Engineer: The target is a DUF192 domain-containing protein from Alphaproteobacteria: MILHTASGVHRIDIEVAESDQEKAYGLMFRRSLGDDQGMLFPYPTAHEITMWMRNTFIPLDMIFIRADGIVHRVETDTEPHSERIIGSQGDVTGVLEMKAGSARRLGIKPGDRVEHSHFKAAAKR

The starting nanobody, numbered sequentially rather than by an antibody scheme, is: QVQLQESGGGLVAAGGSLRLSCAASGNTSSILAYGWYRQAPGKERELVASINFKGRTDYADSVKGRFTISRDNAKNTVYLAMASLKPEDTAVYYCAAVVLVSSSHDTPKLVVEDYWGQGTQVTVSS

Co-folded model of the target and the binder:
């Protein structure tokens, strides 16, 4: 997966949570993630997506991505073990989860572009 | 629904070994992961080991290298092999299962529930 931010172009090694079981398990019980590692949660249709931190031991940054690969919203420093529902606050087709601090380190903001085969190319100019 | 029954606890001398078992029954095909937790007197319950439906394992630092979680899917049983036991490992050990529960009336939101066994006492004498 490639992220285009104001700070540059960043390559992220992702695991993909394709099935319902993989999405429900997510990053539960993980003790660590590498700096340029993450998990992508792809959805076939754009809708409001909700996430939580149940059974999740490490704090995360959650990056909500629209169907055209544009970052819609970033939730930073999620609280481990929290059952608080974290919504995309709009229609998205993917969520990228990275360890907390990744969004600040990479300069990830709403409007940034994500390249991955799940997203339609938004860079038509 | 999932029911969990632990066994294999007991009294053991420091440096000894024990193997805990957790037999799962009910809707076991929806189990995403098993966890072994422990609770010592006056302390909060802590996760010591977990194994997911893909076989990924995770361990607390305090038990890493001494404890091994494994499962036998044919028997719906998860094990905790405990070696080099210390008095600090004295606790009630609980098996837990994380279960995917689908809702028939909801949006595409996934529902997950945790199920717990009754616990088995492990006592490590000095």
């Amino acid at each position: 997966m490639i992220l285009h931010t104001a700070s540059g172009v960043h390559r992220i090694d992702i695991e993909v949570a394709e099935s319902d079981q993989e999405k429900a398990y997510g990053l539960m019980f993980r003790r660590s993630l590498g700096d340029d590692q993450g998990m992508l949660f792809p959805y076939p249709t754009a809708h409001e997506i909700t996430m939580w931190m149940r059974n999740t031991f490490i704090p995360l940054d959650m990056i909500f991505i629209r169907a055209d690969g544009i970052v819609h919203r970033v939730e930073t420093d999620t609280e481990p073990h929290s059952e608080r529902i974290i919504g995309s606050q709009g229609d998205v087709t993917g969520v990228l989860e990275m360890k907390a601090g990744s969004a600040r380190r990479l300069g990830i903001k709403p409007g940034d572009r994500v390249e991955h085969s799940h997203f339609k190319a938004a860079a038509k100019r | 629904q999932v029911q969990l029954q632990e066994s294999g606890g007991g009294l053991v001398a420091a440096g000894g070994s024990l193997r805990l078992s957790c037999a799962a029954s009910g809707n076991t095909s929806s189990i995403l992961a098993y966890g072994w937790y422990r609770q010592a007197p006056g302390k909060e319950r802590e996760l010591v080991a977990s194994i997911n439906f893909k076989g990924r394992t995770d361990y607390a630092d305090s038990v890493k290298g001494r404890f091994t979680i494994s499962r036998d899917n044919a028997k719906n049983t998860v094990y905790l092999a405990m070696a080099s036991l210390k008095p600090e490992d004295t606790a009630v050990y609980y098996c837990a299962a994380v279960v995917l529960v689908s809702s028939s009336h909801d949006t595409p939101k996934l529902v997950v529930e945790d199920y717990w066994g009754q616990g088995t006492q492990v006592t490590v004498s000095s």

Analyst: All structures and binding outcomes here are computed predictions, not measurements.

Engineer: Is the L100I/P108N design worth pursuing for binding?

Analyst: No, it is predicted to bind worse. Binder Leu100 grazes target Gln21 and Ala24, while isoleucine reaches only Gln21. Position 108 makes no lasting contact either way, and binder Leu110 loses target Lys23. Neither substitution can be blamed alone.

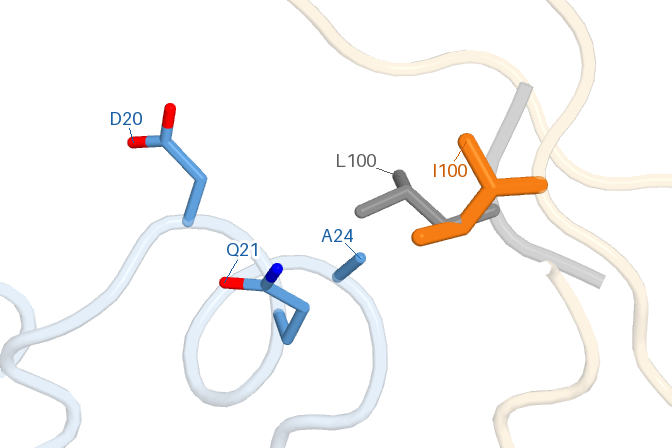
L100I near target Asp20, Gln21 and Ala24, with the old side chain gray, the new one orange and target residues blue. In every panel, a dashed line is a polar contact in that particular model; the text counts only contacts that most of the models share.

Engineer: Does S50G show enhanced affinity over the parent sequence?

Analyst: No, predicted affinity is greatly diminished. Binder Ser50 rests against target Phe29, which glycine hardly reaches, and binder Val98 loses that ring too. Even this small side chain seems to help seat Phe29.

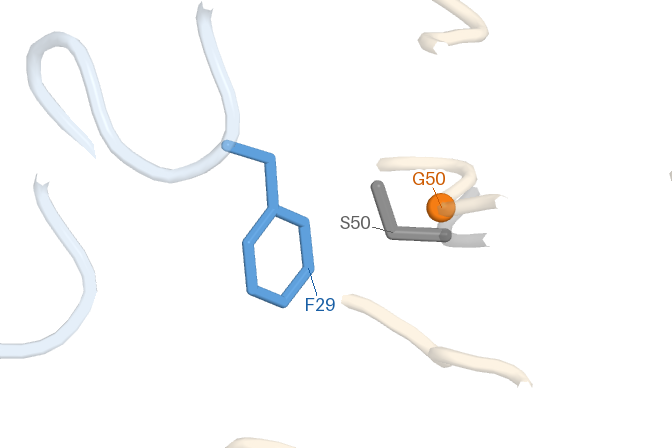
S50G beside target Phe29.

Engineer: With R56D, does the binder become less sticky?

Analyst: Yes, it is modelled as less sticky. Binder Arg56 lies against target Arg30 despite their like charges, and aspartate gives up that contact. Binder Asp58 and Tyr59 gain bonds to target Arg31, but binder Ala33 loses target Phe29. The packing may matter more than relieving repulsion.

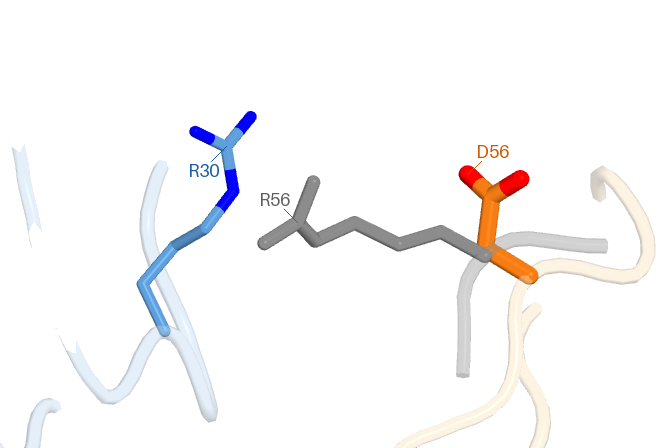
R56D beside target Arg30.

Engineer: Judge V112L: does binding drop?

Analyst: Yes, predicted binding drops sharply. Leucine keeps binder Val112's contact with target Trp52 and backbone hydrogen bond to target Arg54, and adds target Met28. These contacts don't explain the loss, though the longer side chain may fit poorly.

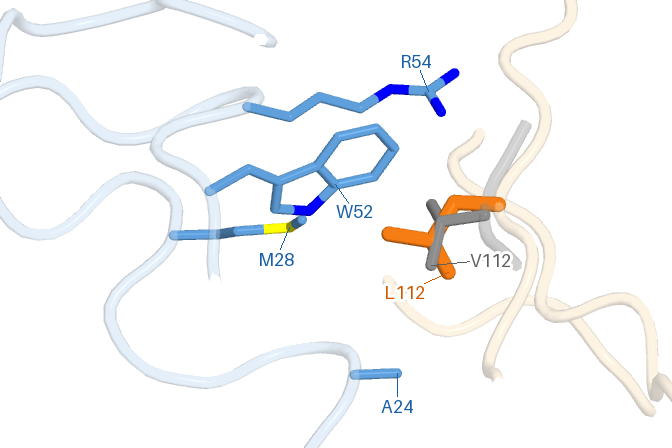
V112L among target Ala24, Met28, Trp52 and Arg54.

Engineer: True or false: L32H/D114P would outperform the parent sequence.

Analyst: False, it is expected to underperform badly. Binder Leu32 normally sits against target Gln21 and Ala24, while binder Asp114 forms a salt bridge with target Arg54 and a hydrogen bond with Asn55. The variant cannot be placed reliably, so its contacts are unknown, as is each substitution's share of the damage.

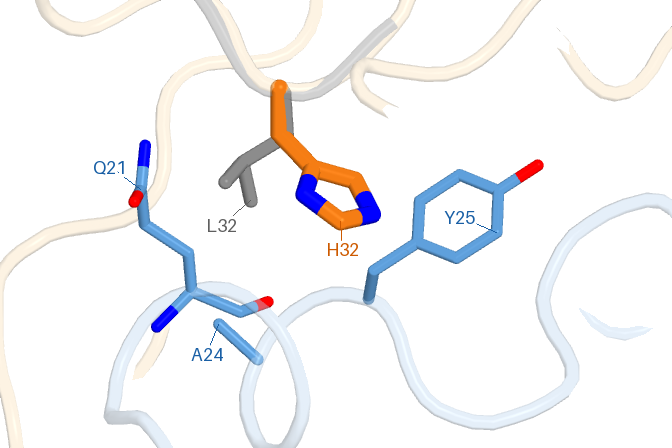
L32H, overlaid on the parent's pose, near target Gln21, Ala24 and Tyr25.

Engineer: Is D58E/K109L likely to make the binder stickier?

Analyst: Yes, it is predicted to be stickier and becomes the parent sequence. Binder Glu58 keeps aspartate's contact with target Phe29 and adds packing and a salt bridge with target Arg30. Binder residue 109 only brushes target Thr50, before and after. Glutamate's longer reach plausibly helps, but the pair shares the credit.

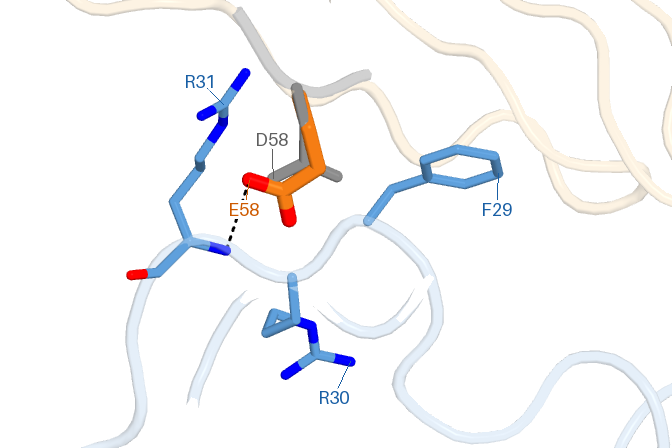
D58E near target Phe29, Arg30 and Arg31.

Engineer: Is A33V worth pursuing for binding?

Analyst: No, it is modelled to bind worse. Like alanine, valine touches target Tyr25 and Phe29, and binder Leu100 even gains target Asp20 and Gln21. The contacts leave the result unexplained; perhaps space beside the two rings is tight.

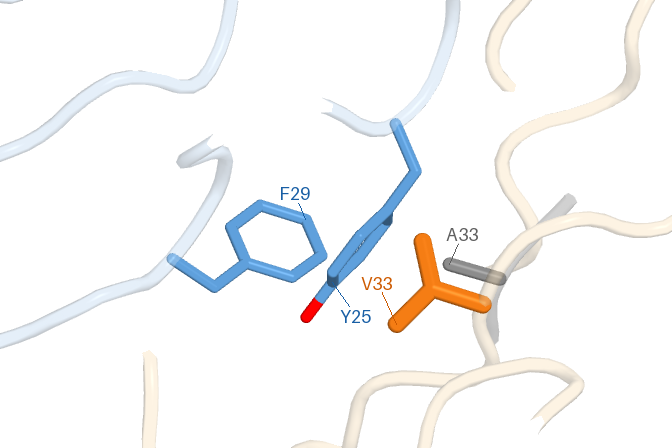
A33V beside target Tyr25 and Phe29.

Engineer: Does F53S/R56I show enhanced affinity over the parent sequence?

Analyst: No, computed affinity is much diminished. Binder Phe53 covers target Gln21, Glu22 and Tyr25, and binder Arg56 meets target Arg30. Neither replacement holds a contact, and binder Glu58 loses target Phe29. Shedding packing on both helix and loop probably accounts for it.

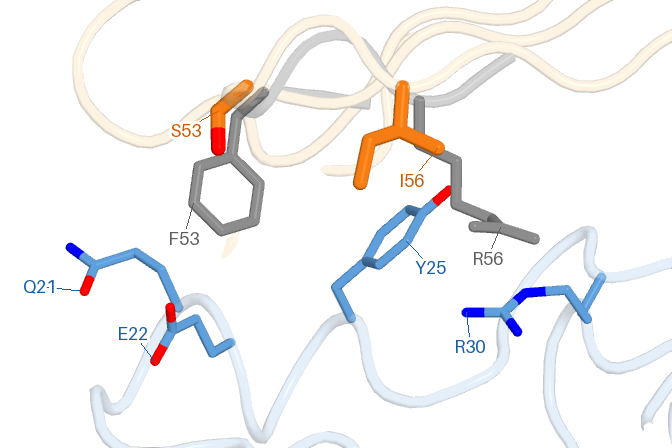
F53S/R56I near target Gln21, Glu22, Tyr25 and Arg30.

Engineer: With V112T, does the binder become less sticky?

Analyst: No, it is predicted to become stickier, and the substitution is carried forward. Threonine keeps the backbone hydrogen bond to target Arg54 but loses valine's packing against Trp52 and Arg54. Binder Val98 and Leu109 gain target Met28 and Thr50, respectively, while binder Ala33 loses target Phe29 and binder Asp114 its salt bridge. Given leucine's result, the site may prefer a compact, beta-branched residue, with polarity welcome.

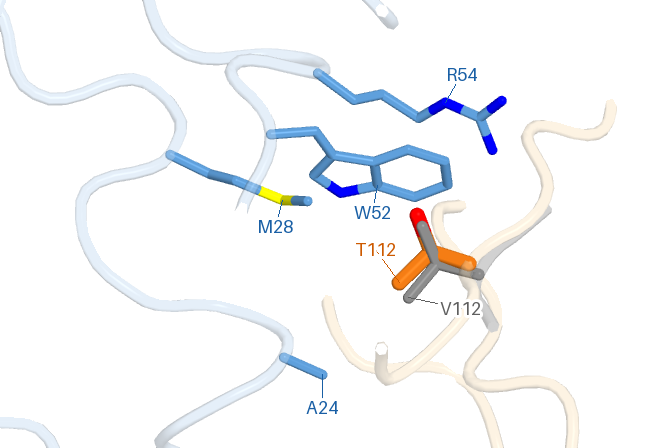
V112T among target Ala24, Met28, Trp52 and Arg54.

Engineer: Judge L32W: does binding drop?

Analyst: Yes, modelled binding drops steeply. Binder Leu32 fits against target Gln21 and Ala24, whereas the tryptophan design has no trustworthy placement. The large ring may not fit against this helix.

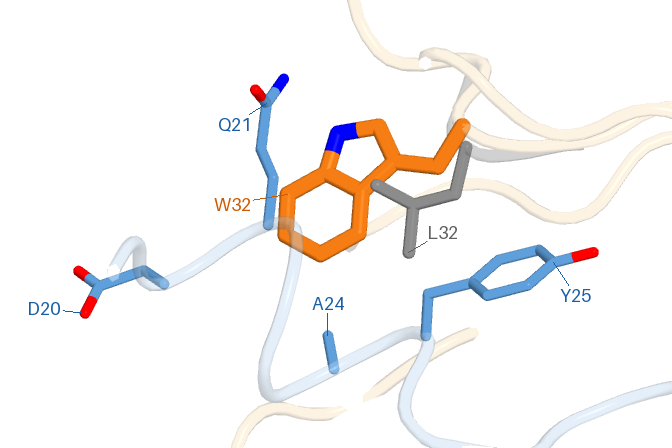
L32W near target Asp20, Gln21, Ala24 and Tyr25.

Engineer: True or false: T107G/P108G would outperform the parent sequence.

Analyst: True, it is expected to outperform it, and takes its place. Binder Thr107 has no stable contact, but Gly107 makes a backbone-to-backbone hydrogen bond with target Thr50. Binder Pro108 by now leans on target His47, Glu48 and Ile49, while Gly108 only skims Glu48 and Thr50. Binder Leu109 gains target Ile85. Together, the flexible glycines may let CDR3 settle along the target's backbone.

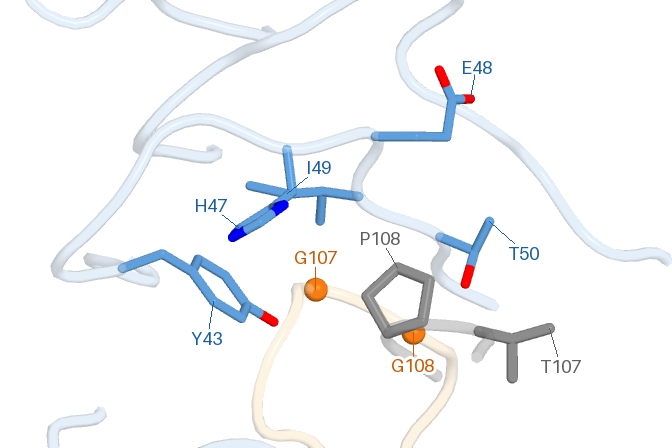
T107G/P108G near target Tyr43, His47, Glu48, Ile49 and Thr50.

Engineer: Is N52T/D106Y likely to make the binder stickier?

Analyst: No, it is predicted to be less sticky. Binder residue 52 keeps target Tyr25. Binder Asp106 grazes target His47 and Glu48, while tyrosine presses against His47. The contacts reveal neither the cause nor which substitution is responsible.

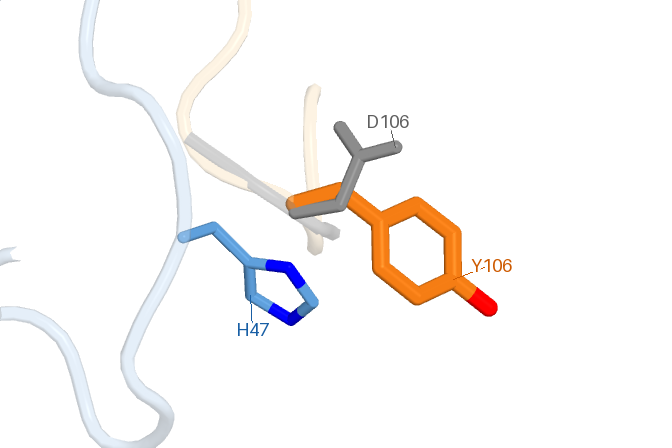
D106Y beside target His47.

Engineer: Is S104H worth pursuing?

Analyst: Not for binding, which is predicted to be about unchanged, so the parent sequence stays. Histidine loses serine's faint touch on target Asp20. Binder Val111 gains target Trp52 while binder Leu100 loses target Asp20 and Gln21, possibly an even trade.

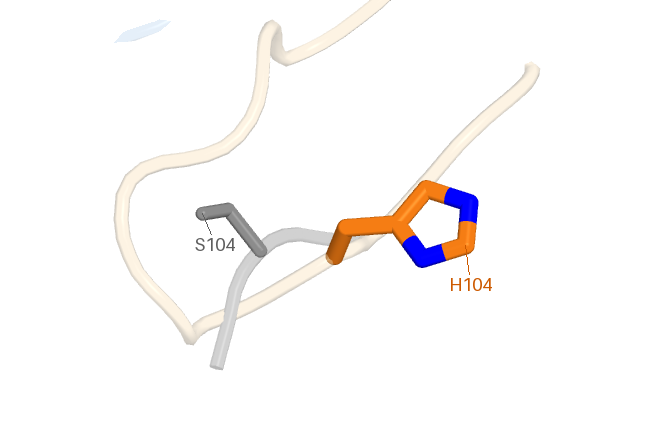
S104H, with no target residue close enough to draw.

Engineer: Does Y59D/L110F show enhanced affinity over the parent sequence?

Analyst: No, computed affinity is comparable, and neither substitution is kept. Binder residue 59 skims target Arg31 either way. Binder Phe110 retains leucine's contacts with target Asp20, Lys23 and Ala24 and adds Tyr43. Binder Phe53 gains target Tyr25, but binder Leu100 loses target Asp20 and Gln21, so the changes may cancel.

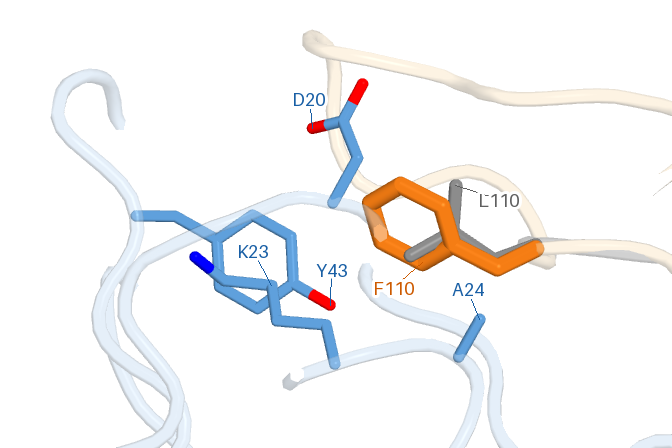
L110F among target Asp20, Lys23, Ala24 and Tyr43.

Engineer: With V98R, does the binder become less sticky?

Analyst: Yes, far less sticky in the prediction. Arginine keeps valine's contacts with target Met28 and Phe29 and adds a hydrogen bond to Asn55. However, binder Leu47, Thr112 and Asp114 lose their hydrogen bonds to target Arg31, Arg54 and Asn55, respectively. A long, charged residue on this hydrophobic patch seems to unsettle the wider interface.

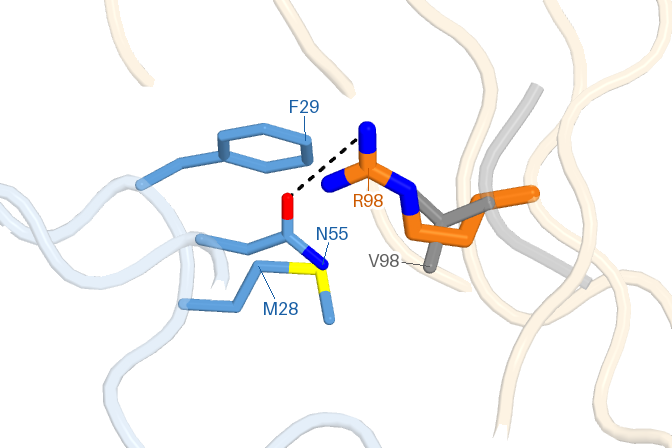
V98R near target Met28, Phe29 and Asn55.

Engineer: Judge S103N/D106H: does binding drop?

Analyst: No, predicted binding holds roughly steady, and the parent sequence stays. Binder residue 103 still only brushes target Asp20, while binder His106 rests on target His47, which aspartate merely grazes. As with tyrosine, contact there brings no evident benefit.

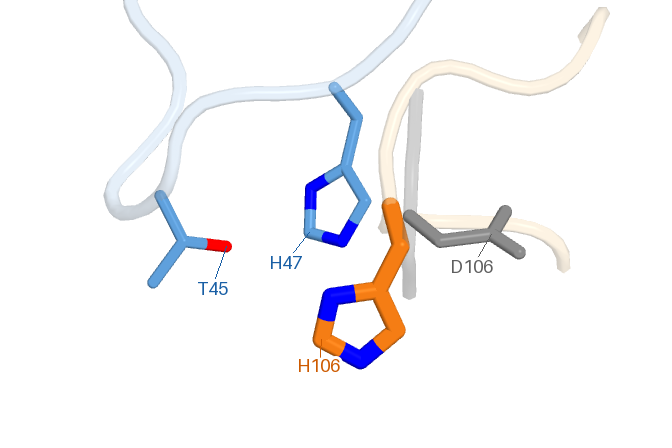
D106H near target Thr45 and His47.

Engineer: True or false: E58D/V111K would outperform the parent sequence.

Analyst: False, the two are expected to roughly tie, so it isn't adopted. Binder Asp58 keeps target Phe29 but loses the packing and salt bridge with Arg30. Binder Lys111 lies against target Trp52, which valine hardly reaches. That gain may offset the loss, or the salt bridge may matter little.

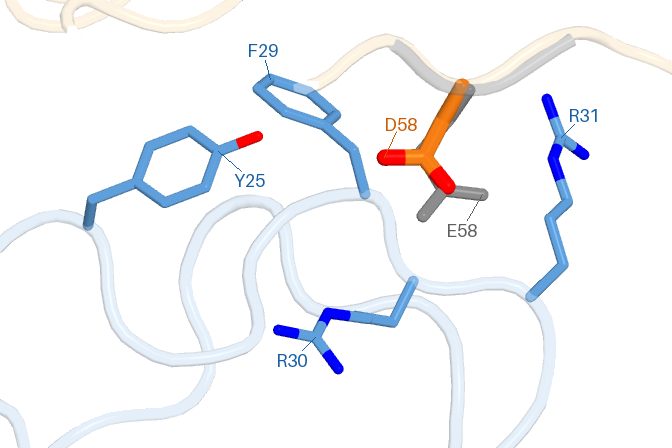
E58D near target Tyr25, Phe29, Arg30 and Arg31.

Engineer: Which design is best overall?

Analyst: D58E/T107G/P108G/K109L/V112T is predicted to bind far better than the start, with a confidently modelled interface: QVQLQESGGGLVAAGGSLRLSCAASGNTSSILAYGWYRQAPGKERELVASINFKGRTEYADSVKGRFTISRDNAKNTVYLAMASLKPEDTAVYYCAAVVLVSSSHDGGLLVTEDYWGQGTQVTVSS

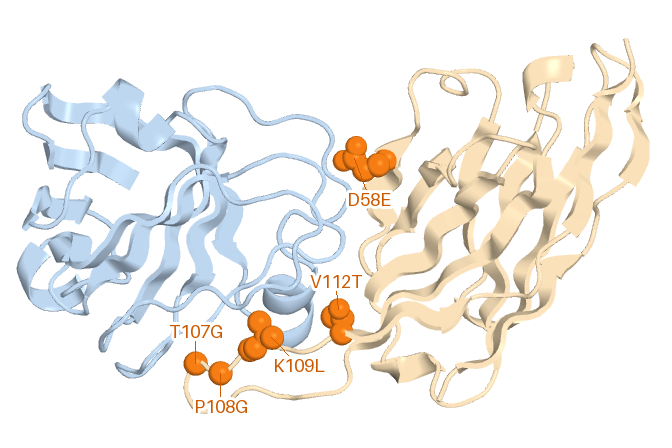
The final complex, with the target pale blue, the binder pale orange and side chains that differ from the start as orange spheres.

Engineer: What does this target want from a binder?

Analyst: The predictions favor close packing on the target's helix from Gln21 to Tyr25, through a medium aliphatic side chain at binder position 32, a small one at 33 and an aromatic one at 53, with binder Lys54 pairing with target Glu22. Around target Phe29, they favor binder Leu47, Ser50 and a compact, hydrophobic Val98. Beside target Arg30, they favor binder Arg56 and an acidic residue at 58.

In CDR3, they favor backbone hydrogen bonds to target Thr50 and Arg54, with glycines at binder positions 107 and 108, leucine at 109 and threonine at 112. Position 110 appears to accept leucine or phenylalanine, and binder Asp114 hydrogen-bonds to target Asn55. Several of these preferences rest on paired substitutions or on contacts alone.

The predictions argue against extra bulk at binder positions 32, 33, 98 and 112, removing the side chain at 50, and reversing the charge at 56. An added contact alone is a poor guide to better predicted binding.